# Editing a minibinder against a Streptomyces DUF4352 protein

The target is a DUF4352 domain-containing protein from Streptomyces.

Target sequence: MLLTLTACGGNEPSTPTVSKTSSSPEPAATTSNSPSPTPTDTTYKLGETAKVTTDDASFTVTALAYTQPVKGPQPPDPTTQGGDVWATVEAKVCSVSGITLTVTQFPWSLAYADGTVVKVTGSTGGDLPKPEFPMDQPIKNGRCIKGKIPFPVMNNIRPERVVYAPEALSATPVEWTIPKQ

Starting minibinder: MRWKRLIVDGDELFFPYDPNRPGHIRVYAEDSGRRYDVYPDGSRITVYDDDDDREVEFDVDLP

A model of the two together, with the target as the first chain:
Amino acid sequence: MLLTLTACGGNEPSTPTVSKTSSSPEPAATTSNSPSPTPTDTTYKLGETAKVTTDDASFTVTALAYTQPVKGPQPPDPTTQGGDVWATVEAKVCSVSGITLTVTQFPWSLAYADGTVVKVTGSTGGDLPKPEFPMDQPIKNGRCIKGKIPFPVMNNIRPERVVYAPEALSATPVEWTIPKQ
Amino acid sequence: MRWKRLIVDGDELFFPYDPNRPGHIRVYAEDSGRRYDVYPDGSRITVYDDDDDREVEFDVDLP
Repeated sequence: MLLTLTACGGNEPSTPTVSKTSSSPEPAATTSNSPSPTPTDTTYKLGETAKVTTDDASFTVTALAYTQPVKGPQPPDPTTQGGDVWATVEAKVCSVSGITLTVTQFPWSLAYADGTVVKVTGSTGGDLPKPEFPMDQPIKNGRCIKGKIPFPVMNNIRPERVVYAPEALSATPVEWTIPKQ
Repeated sequence: MRWKRLIVDGDELFFPYDPNRPGHIRVYAEDSGRRYDVYPDGSRITVYDDDDDREVEFDVDLP
């Protein structure tokens, strides 16, 4: 009688996974058979929550709101990666499990239809919009942090999307569609 | 007032600069995650590196 070890699957997913978490308001999502196997639907509406799972941690991330213009100090000049007003993304990150997560503004950006991307400035404090999303805040599992991320923008055009792309998600960013106005 | 970019120890810092108003700005570098405390005062900008407790001074050419 031969005992054979059958090595099932060497499929090891070092790749982070992102799944949509339904927020409010609609509960009754009865979705039994989802045939499509692969790809990731990483484009969301504002207020929708993504659950991110990496090798080391699991957390949720939400772009709650986009506001343009907002009050703030004089923004950087438009010709030097700036704008004439400030905009904010109100963001929420919740740690679920794994190593201690440290949140920062740097993975957040705005994407425009013409391919332009606006990044954060890296400066904090002063008269920038409050409550401020942190640049260097650890959060414990089961805890959340919420705050506003300022971006220098041109008031006459709106970005298409909020983009969240930490290093672990550089190939598969999470994106929220900004409503047109 | 203008926004200024400086390179400090390989890190790019981007912050508001007003030569007529002394101030204090906390600036984070994206690549390193390091925090700097930036003190503009006139044509001089003093930068403290939070990790190494070092001071660097810059003179800015004013038009």

All structures and binding effects described here are predictions from computation, not experimental measurements.

## Round 1

The binder edits Y28H, E30R and D49N together rank lower than the starting design, which remains the parent sequence. In the parent, Y28 on strand 3 lies against target F106, T124, M135 and D136 and shares backbone hydrogen bonding with G122. Loop residue E30 forms a salt bridge with target K119, while D49 has no lasting contact. The variant cannot be placed reliably on the target, so the cause is unclear.

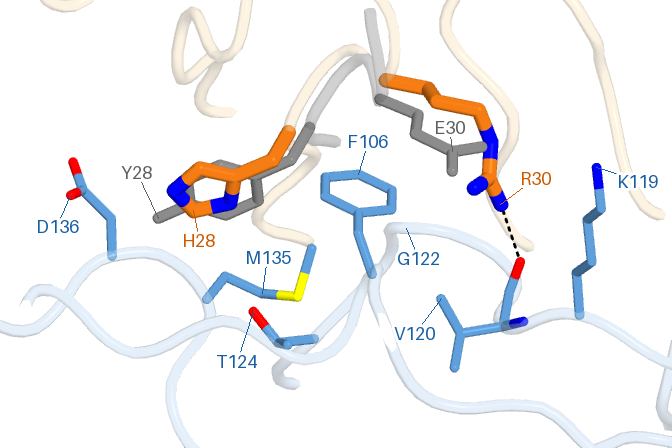
Y28H and E30R near target F106, K119, M135 and D136, with old side chains gray, new ones orange and target residues blue. Each close-up shows one of several predicted models, with close polar atoms joined by dashes; the discussion ignores those that don't recur across predictions.

## Round 2

With M1G, A29D and E30R, predicted binding is stronger, and this variant becomes the parent sequence. R30 gives up the salt bridge to target K119 but hydrogen-bonds to the backbone of F106 and rests against both residues. The new bond may outweigh having two positive charges close together, although the edits are not tested separately. Positions 1 and 29 still only graze target Q74 and F106, respectively.

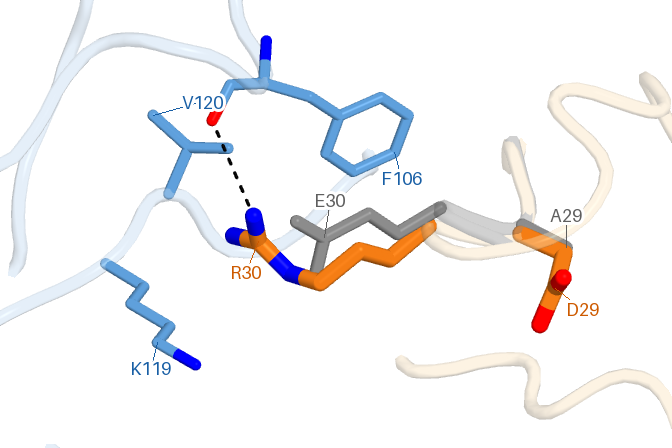
E30R and A29D beside target F106, K119 and V120.

## Round 3

The combination of F14L, D31E and P63N is computed to be unfavorable and is dropped. On binder strand 2, the F14 ring lies against target P76 and T121. Leucine keeps the backbone hydrogen bond to target S123 but loses that packing, a plausible cost of a smaller side chain. Loop positions 31 and 63 engage the target in neither design.

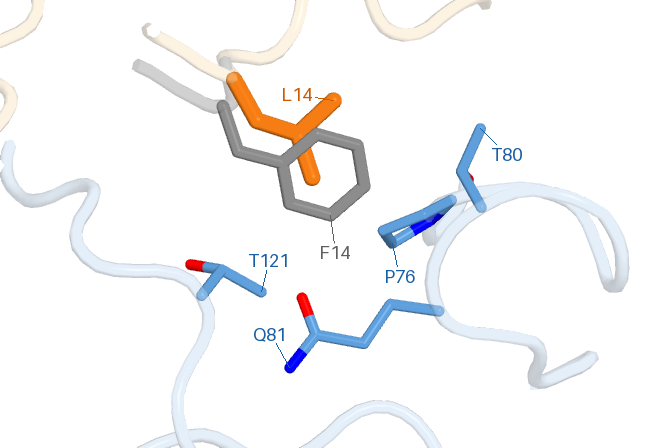
F14L with target P76, T80, Q81 and T121.

## Round 4

F14L, P19K, G23Q and D51E leave predicted binding about the same, and the parent sequence stays. This time L14 reaches target P76 and keeps its bond to S123, losing only T121. Q23 brushes target G126 and D127, while positions 19 and 51 stay out of the interface. Leucine thus seems tolerable in some sequences, though the other edits could be masking a cost.

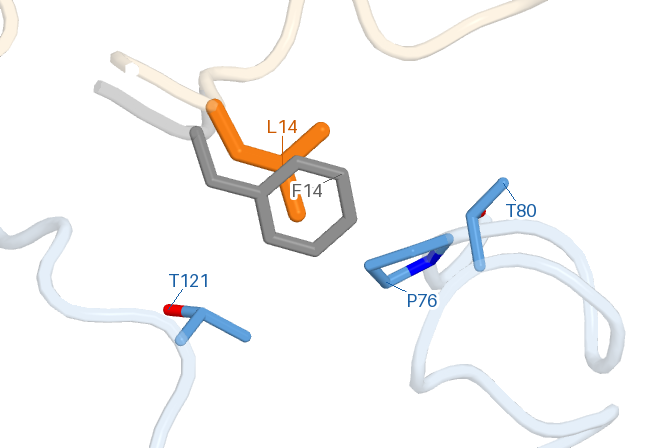
F14L with target P76, T80 and T121.

## Round 5

A variant carrying W3Y, P19D and R30P ranks far lower and is discarded. W3, on binder strand 1, normally nestles among target P75, P76, W86, T121 and S123 and hydrogen-bonds to the Q74 backbone. Tyrosine offers a smaller ring, and proline at 30 cannot reproduce arginine's side-chain hydrogen bonding. Either could matter, but the modelled complex is too uncertain to tell.

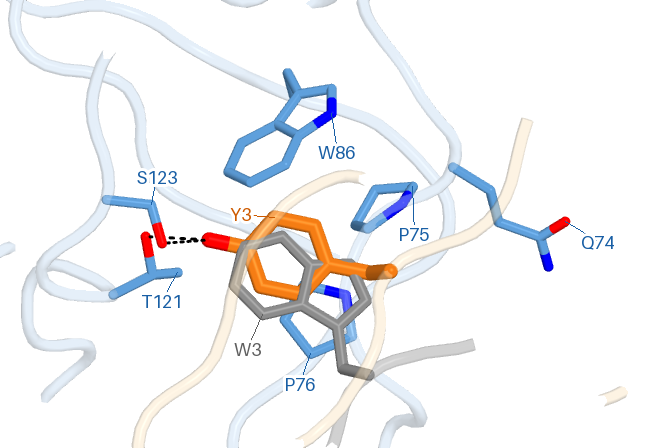
W3Y among target Q74, P75, P76, W86, T121 and S123.

## Round 6

Predicted binding is much weaker with G1H, R26L, Y28F and R30F, and none is kept. In the parent sequence, R26 and Y28 pair their backbones with target T124 and G122, and R30 bonds to the F106 backbone. The edits strip polar groups from all three side chains, which may suit this partly polar surface poorly. No dependable binding geometry emerges to check that idea.

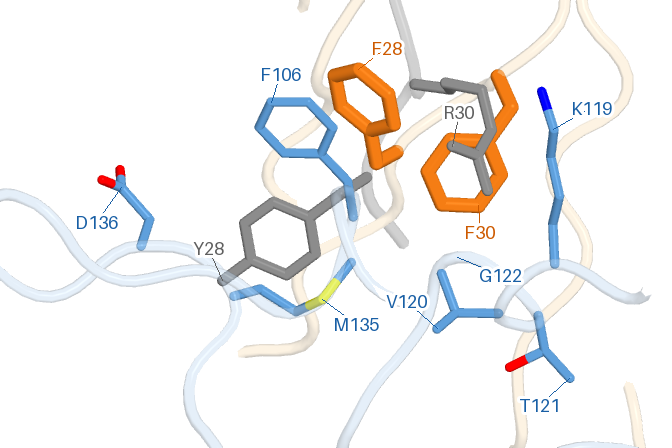
R30F and Y28F near target F106, K119, G122, M135 and D136.

## Round 7

Together, W3Y, F14V and R26T rank lower, leaving the parent sequence in place. Binder W3 and F14 both cover target P76 and T121, so shrinking both plausibly leaves that patch underfilled. Threonine could in principle keep the backbone pairing of position 26 with target T124. The variant's placement is uncertain, however, so its contacts cannot be read.

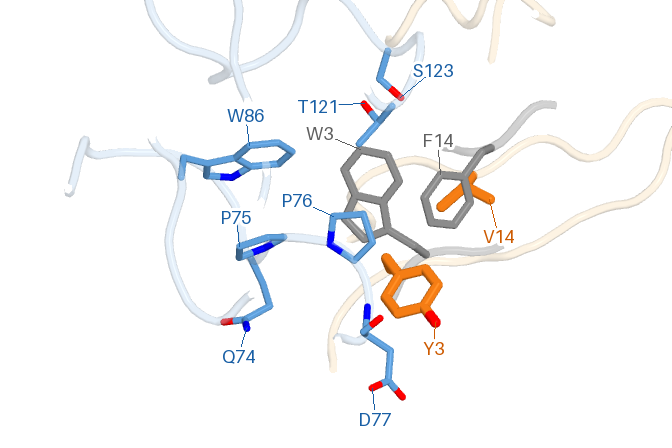
W3Y and F14V near target P75, P76, W86, T121 and S123.

## Round 8

The set W3M, D29S, D31E and D49N is computed to be strongly unfavorable and is set aside. Methionine is hydrophobic but lacks tryptophan's flat face and ring NH, both apparently useful around target Q74 to P76. The other edited residues have little or no target contact in the parent sequence. That points to W3M, but only tentatively, since the variant has no trustworthy docked structure.

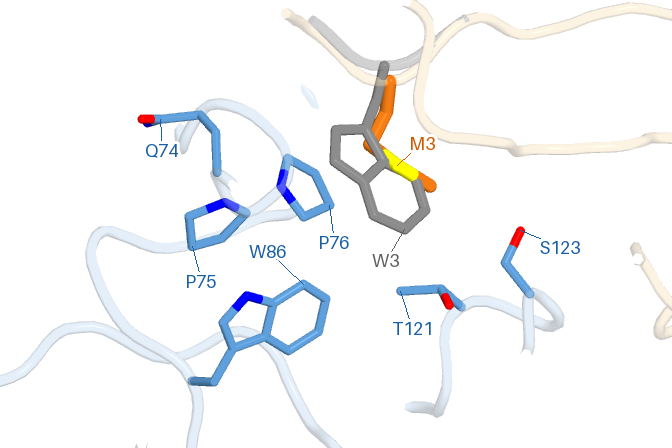
W3M near target Q74, P75, P76 and W86, with the variant laid onto the earlier design's pose.

## Round 9

R21K, G23E and V47I give a design that ranks higher and takes over as the parent sequence. Binder loop residue K21 forms a salt bridge with target D127, where R21 had no persistent contact. E23 also sits near D127, a pairing of like charges that would ordinarily repel. I47 on strand 5 stays clear of the target, leaving the salt bridge as the most visible explanation.

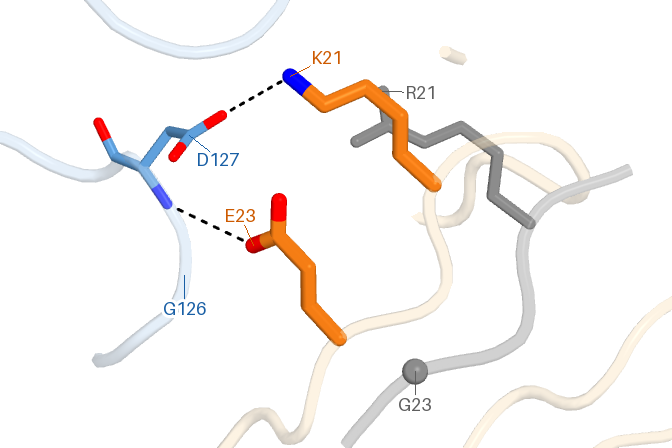
G23E and R21K beside target G126 and D127.

## Round 10

After R5T, F14L, D29S and D49R, predicted binding is far weaker, so the parent sequence stands. L14 keeps target T121 and S123 but loses P76, while the other edited positions touch the target lightly or not at all. Unedited binder residues change too. K21 loses its salt bridge to D127, and R30 trades its bond with F106 for one with Q81. Despite added contact from R26 and Y28 to target T124, the rearrangement appears costly.

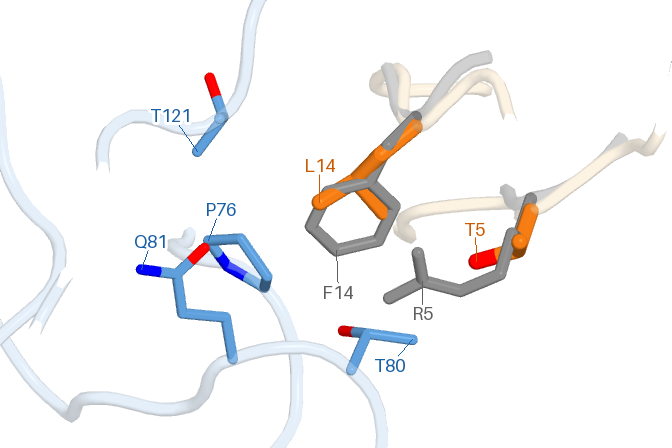
F14L and R5T near target P76, T80, Q81 and T121.

## Round 11

The edits R5T, Y28H and E55R are computed to be favorable, and all are carried forward. H28 preserves tyrosine's contacts with target F106, M135 and D136 and the backbone pairing with G122. Unedited R35, on binder strand 4, gains a salt bridge to D136, perhaps because the smaller ring leaves room. This comes as F14 loses its packing with target T121 and R30 with K119. Neither T5 nor R55 holds a target contact.

Y28H and R5T each appeared earlier in a lower-ranked variant, a reminder that a combined outcome is no verdict on one edit.

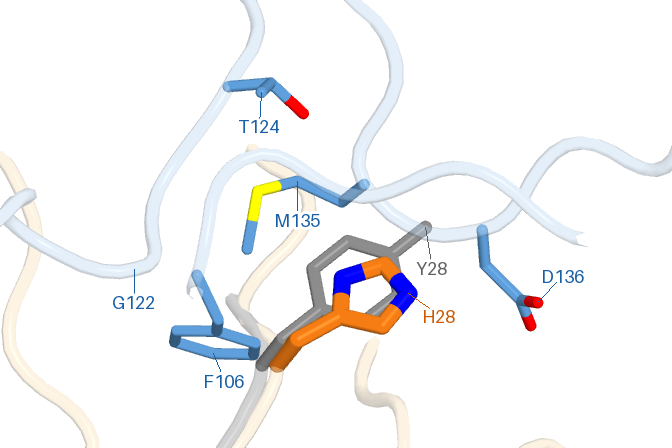
Y28H with target F106, G122, T124, M135 and D136.

## Round 12

With K4L, S43R, E57T and P63D, the design ranks higher and becomes the parent sequence. None of these binder positions, on strands 1 and 6 and in loops, maintains contact with the target before or after. The contacts do not explain the gain, which might reflect an effect on the binder's own fold.

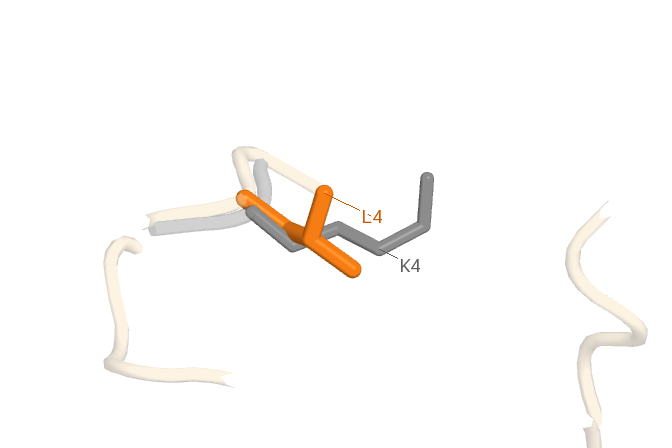
K4L, with no target residue close enough to be drawn.

## Round 13

F14L, H28Q and R35A weaken predicted binding and are not adopted. L14 loses target P76. Q28 gains a hydrogen bond to target T104 but leaves D136, and A35 is too short and uncharged to keep the salt bridge there. Unedited R30 also loses its bond to F106 and lies near the like charge of K119. New packing between binder I25 and target G125 seems too little to compensate.

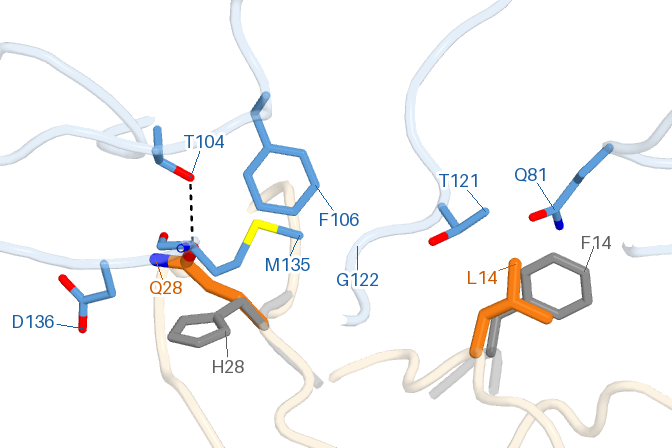
H28Q and F14L near target T104, F106, T121, M135 and D136.

## Round 14

The variant with E23D, R26Q and V27M ranks lower, and the parent sequence is retained. The shorter D23 no longer crowds the charge of target D127 and only skims G126. Q26 keeps the backbone pairing with T124, and M27 on strand 3 sits more fully against target G122 and S123 than valine does. These changes look harmless or helpful, so they do not account for the result.

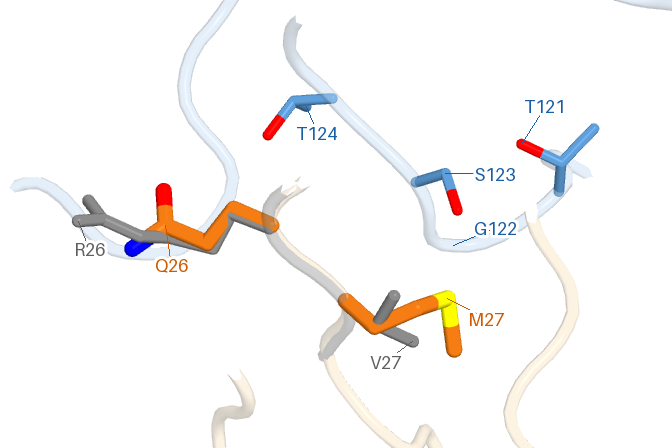
R26Q and V27M along target T121, G122, S123 and T124.

## Round 15

Predicted binding is much weaker for F15T, K21R and R30I, which are dropped. R21 keeps the salt bridge to target D127, so either basic residue can make it in this setting. I30 still lies against target F106 but cannot hydrogen-bond to its backbone through the side chain. T15 loses a faint contact with S123, and removing its ring may also disturb the binder's fold. How the cost divides is unknown.

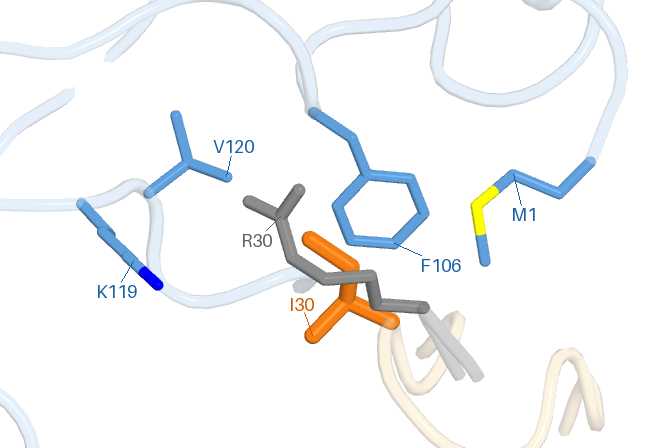
R30I near target M1, F106, K119 and V120.

## Round 16

T5V, F14I and E23Y are computed to be highly unfavorable as a group, and the parent sequence is unchanged. Y23 replaces a charge clash with a hydrogen bond to target D127 and settles against that residue and G126. Binder I25 gains contact with G125, and V5 brushes T80. However, I14 loses target P76 while keeping its backbone bond to S123. That loss may outweigh the added contacts.

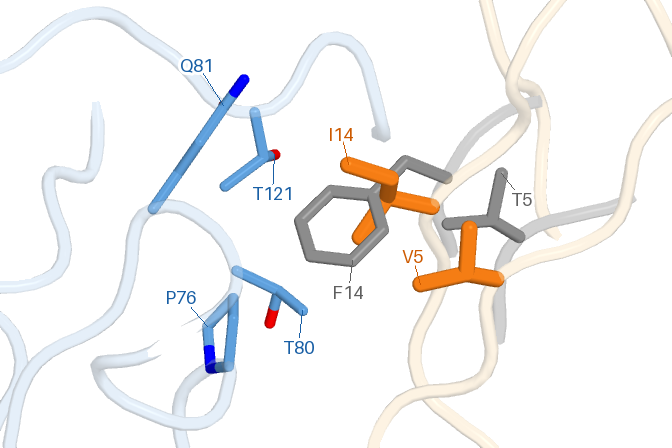
F14I and T5V near target P76, T80, Q81 and T121.

## Round 17

With H28N, R30Q and R35I, the design ranks about level with the parent sequence, which is kept. N28 holds target F106, M135 and the G122 pairing but not D136. Q30 stays against F106 without the hydrogen bond, and I35 touches D136 without a salt bridge. Neither polar interaction therefore seems indispensable, which cautions against blaming earlier setbacks on those bonds alone.

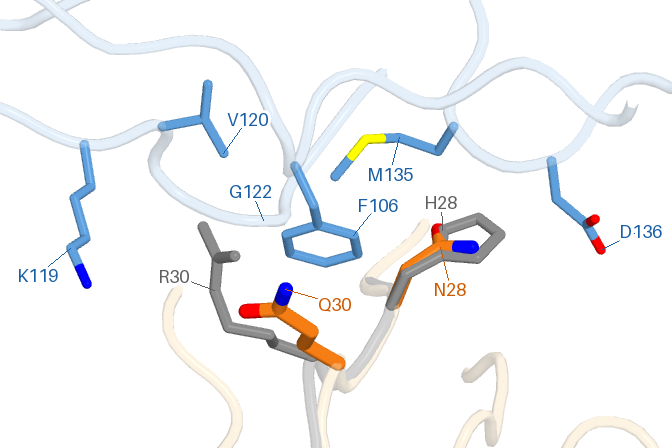
H28N and R30Q near target F106, K119, G122, M135 and D136.

## Round 18

The edits F14T, R26K and H28Y rank far lower and are not kept. K26 and Y28 preserve the contacts of the residues they replace, and binder E23 and I25 gain packing with target G126 and G125. The visible loss is at T14, which keeps the S123 backbone bond but no longer reaches target P76. This again suggests that position 14 needs bulk, though the other edits may contribute.

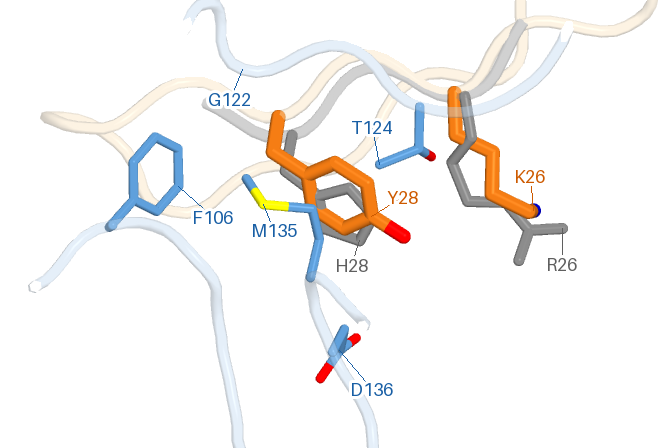
H28Y and R26K near target F106, G122, T124, M135 and D136.

## What the predictions favor

The best design comes from round 12 and combines the edits of rounds 2, 9, 11 and 12. It ranks far higher than the starting design, and its interface is modelled with confidence.

Final sequence: GRWLTLIVDGDELFFPYDPNKPEHIRVHDRDSGRRYDVYPDGRRITIYDDDDDRRVTFDVDLD

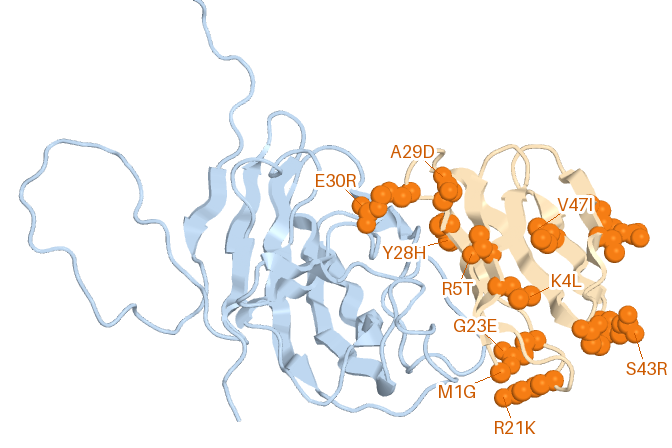
The final complex, with the target pale blue, the binder pale orange and side chains that differ from the start as orange spheres.

The predictions favor backbone hydrogen bonding from binder positions 14, 26 and 28 to target S123, T124 and G122, supported by large aromatic side chains. Tryptophan at 3 fits the patch around target P75, P76 and W86, and phenylalanine at 14 covers P76. Every variant that replaces W3, or visibly loses the contact between position 14 and P76, ranks lower. So does every variant that replaces R26, although its side chain has no evident role. All these inferences rest on combined edits.

Around target F106 and M135, histidine at 28 and arginine at 30 are favored, with asparagine and glutamine tolerated there in one combination. Positive side chains at binder positions 21 and 35 complement target D127 and D136, although isoleucine at 35 is tolerated in that same combination.

The predictions argue against shrinking W3, against valine, isoleucine or threonine at 14, and against proline or hydrophobic residues at 30. Leucine at 14 is at best neutral in the combinations tried. They give no support for trading the aromatic packing around target P76 for extra contacts near G125 and G126.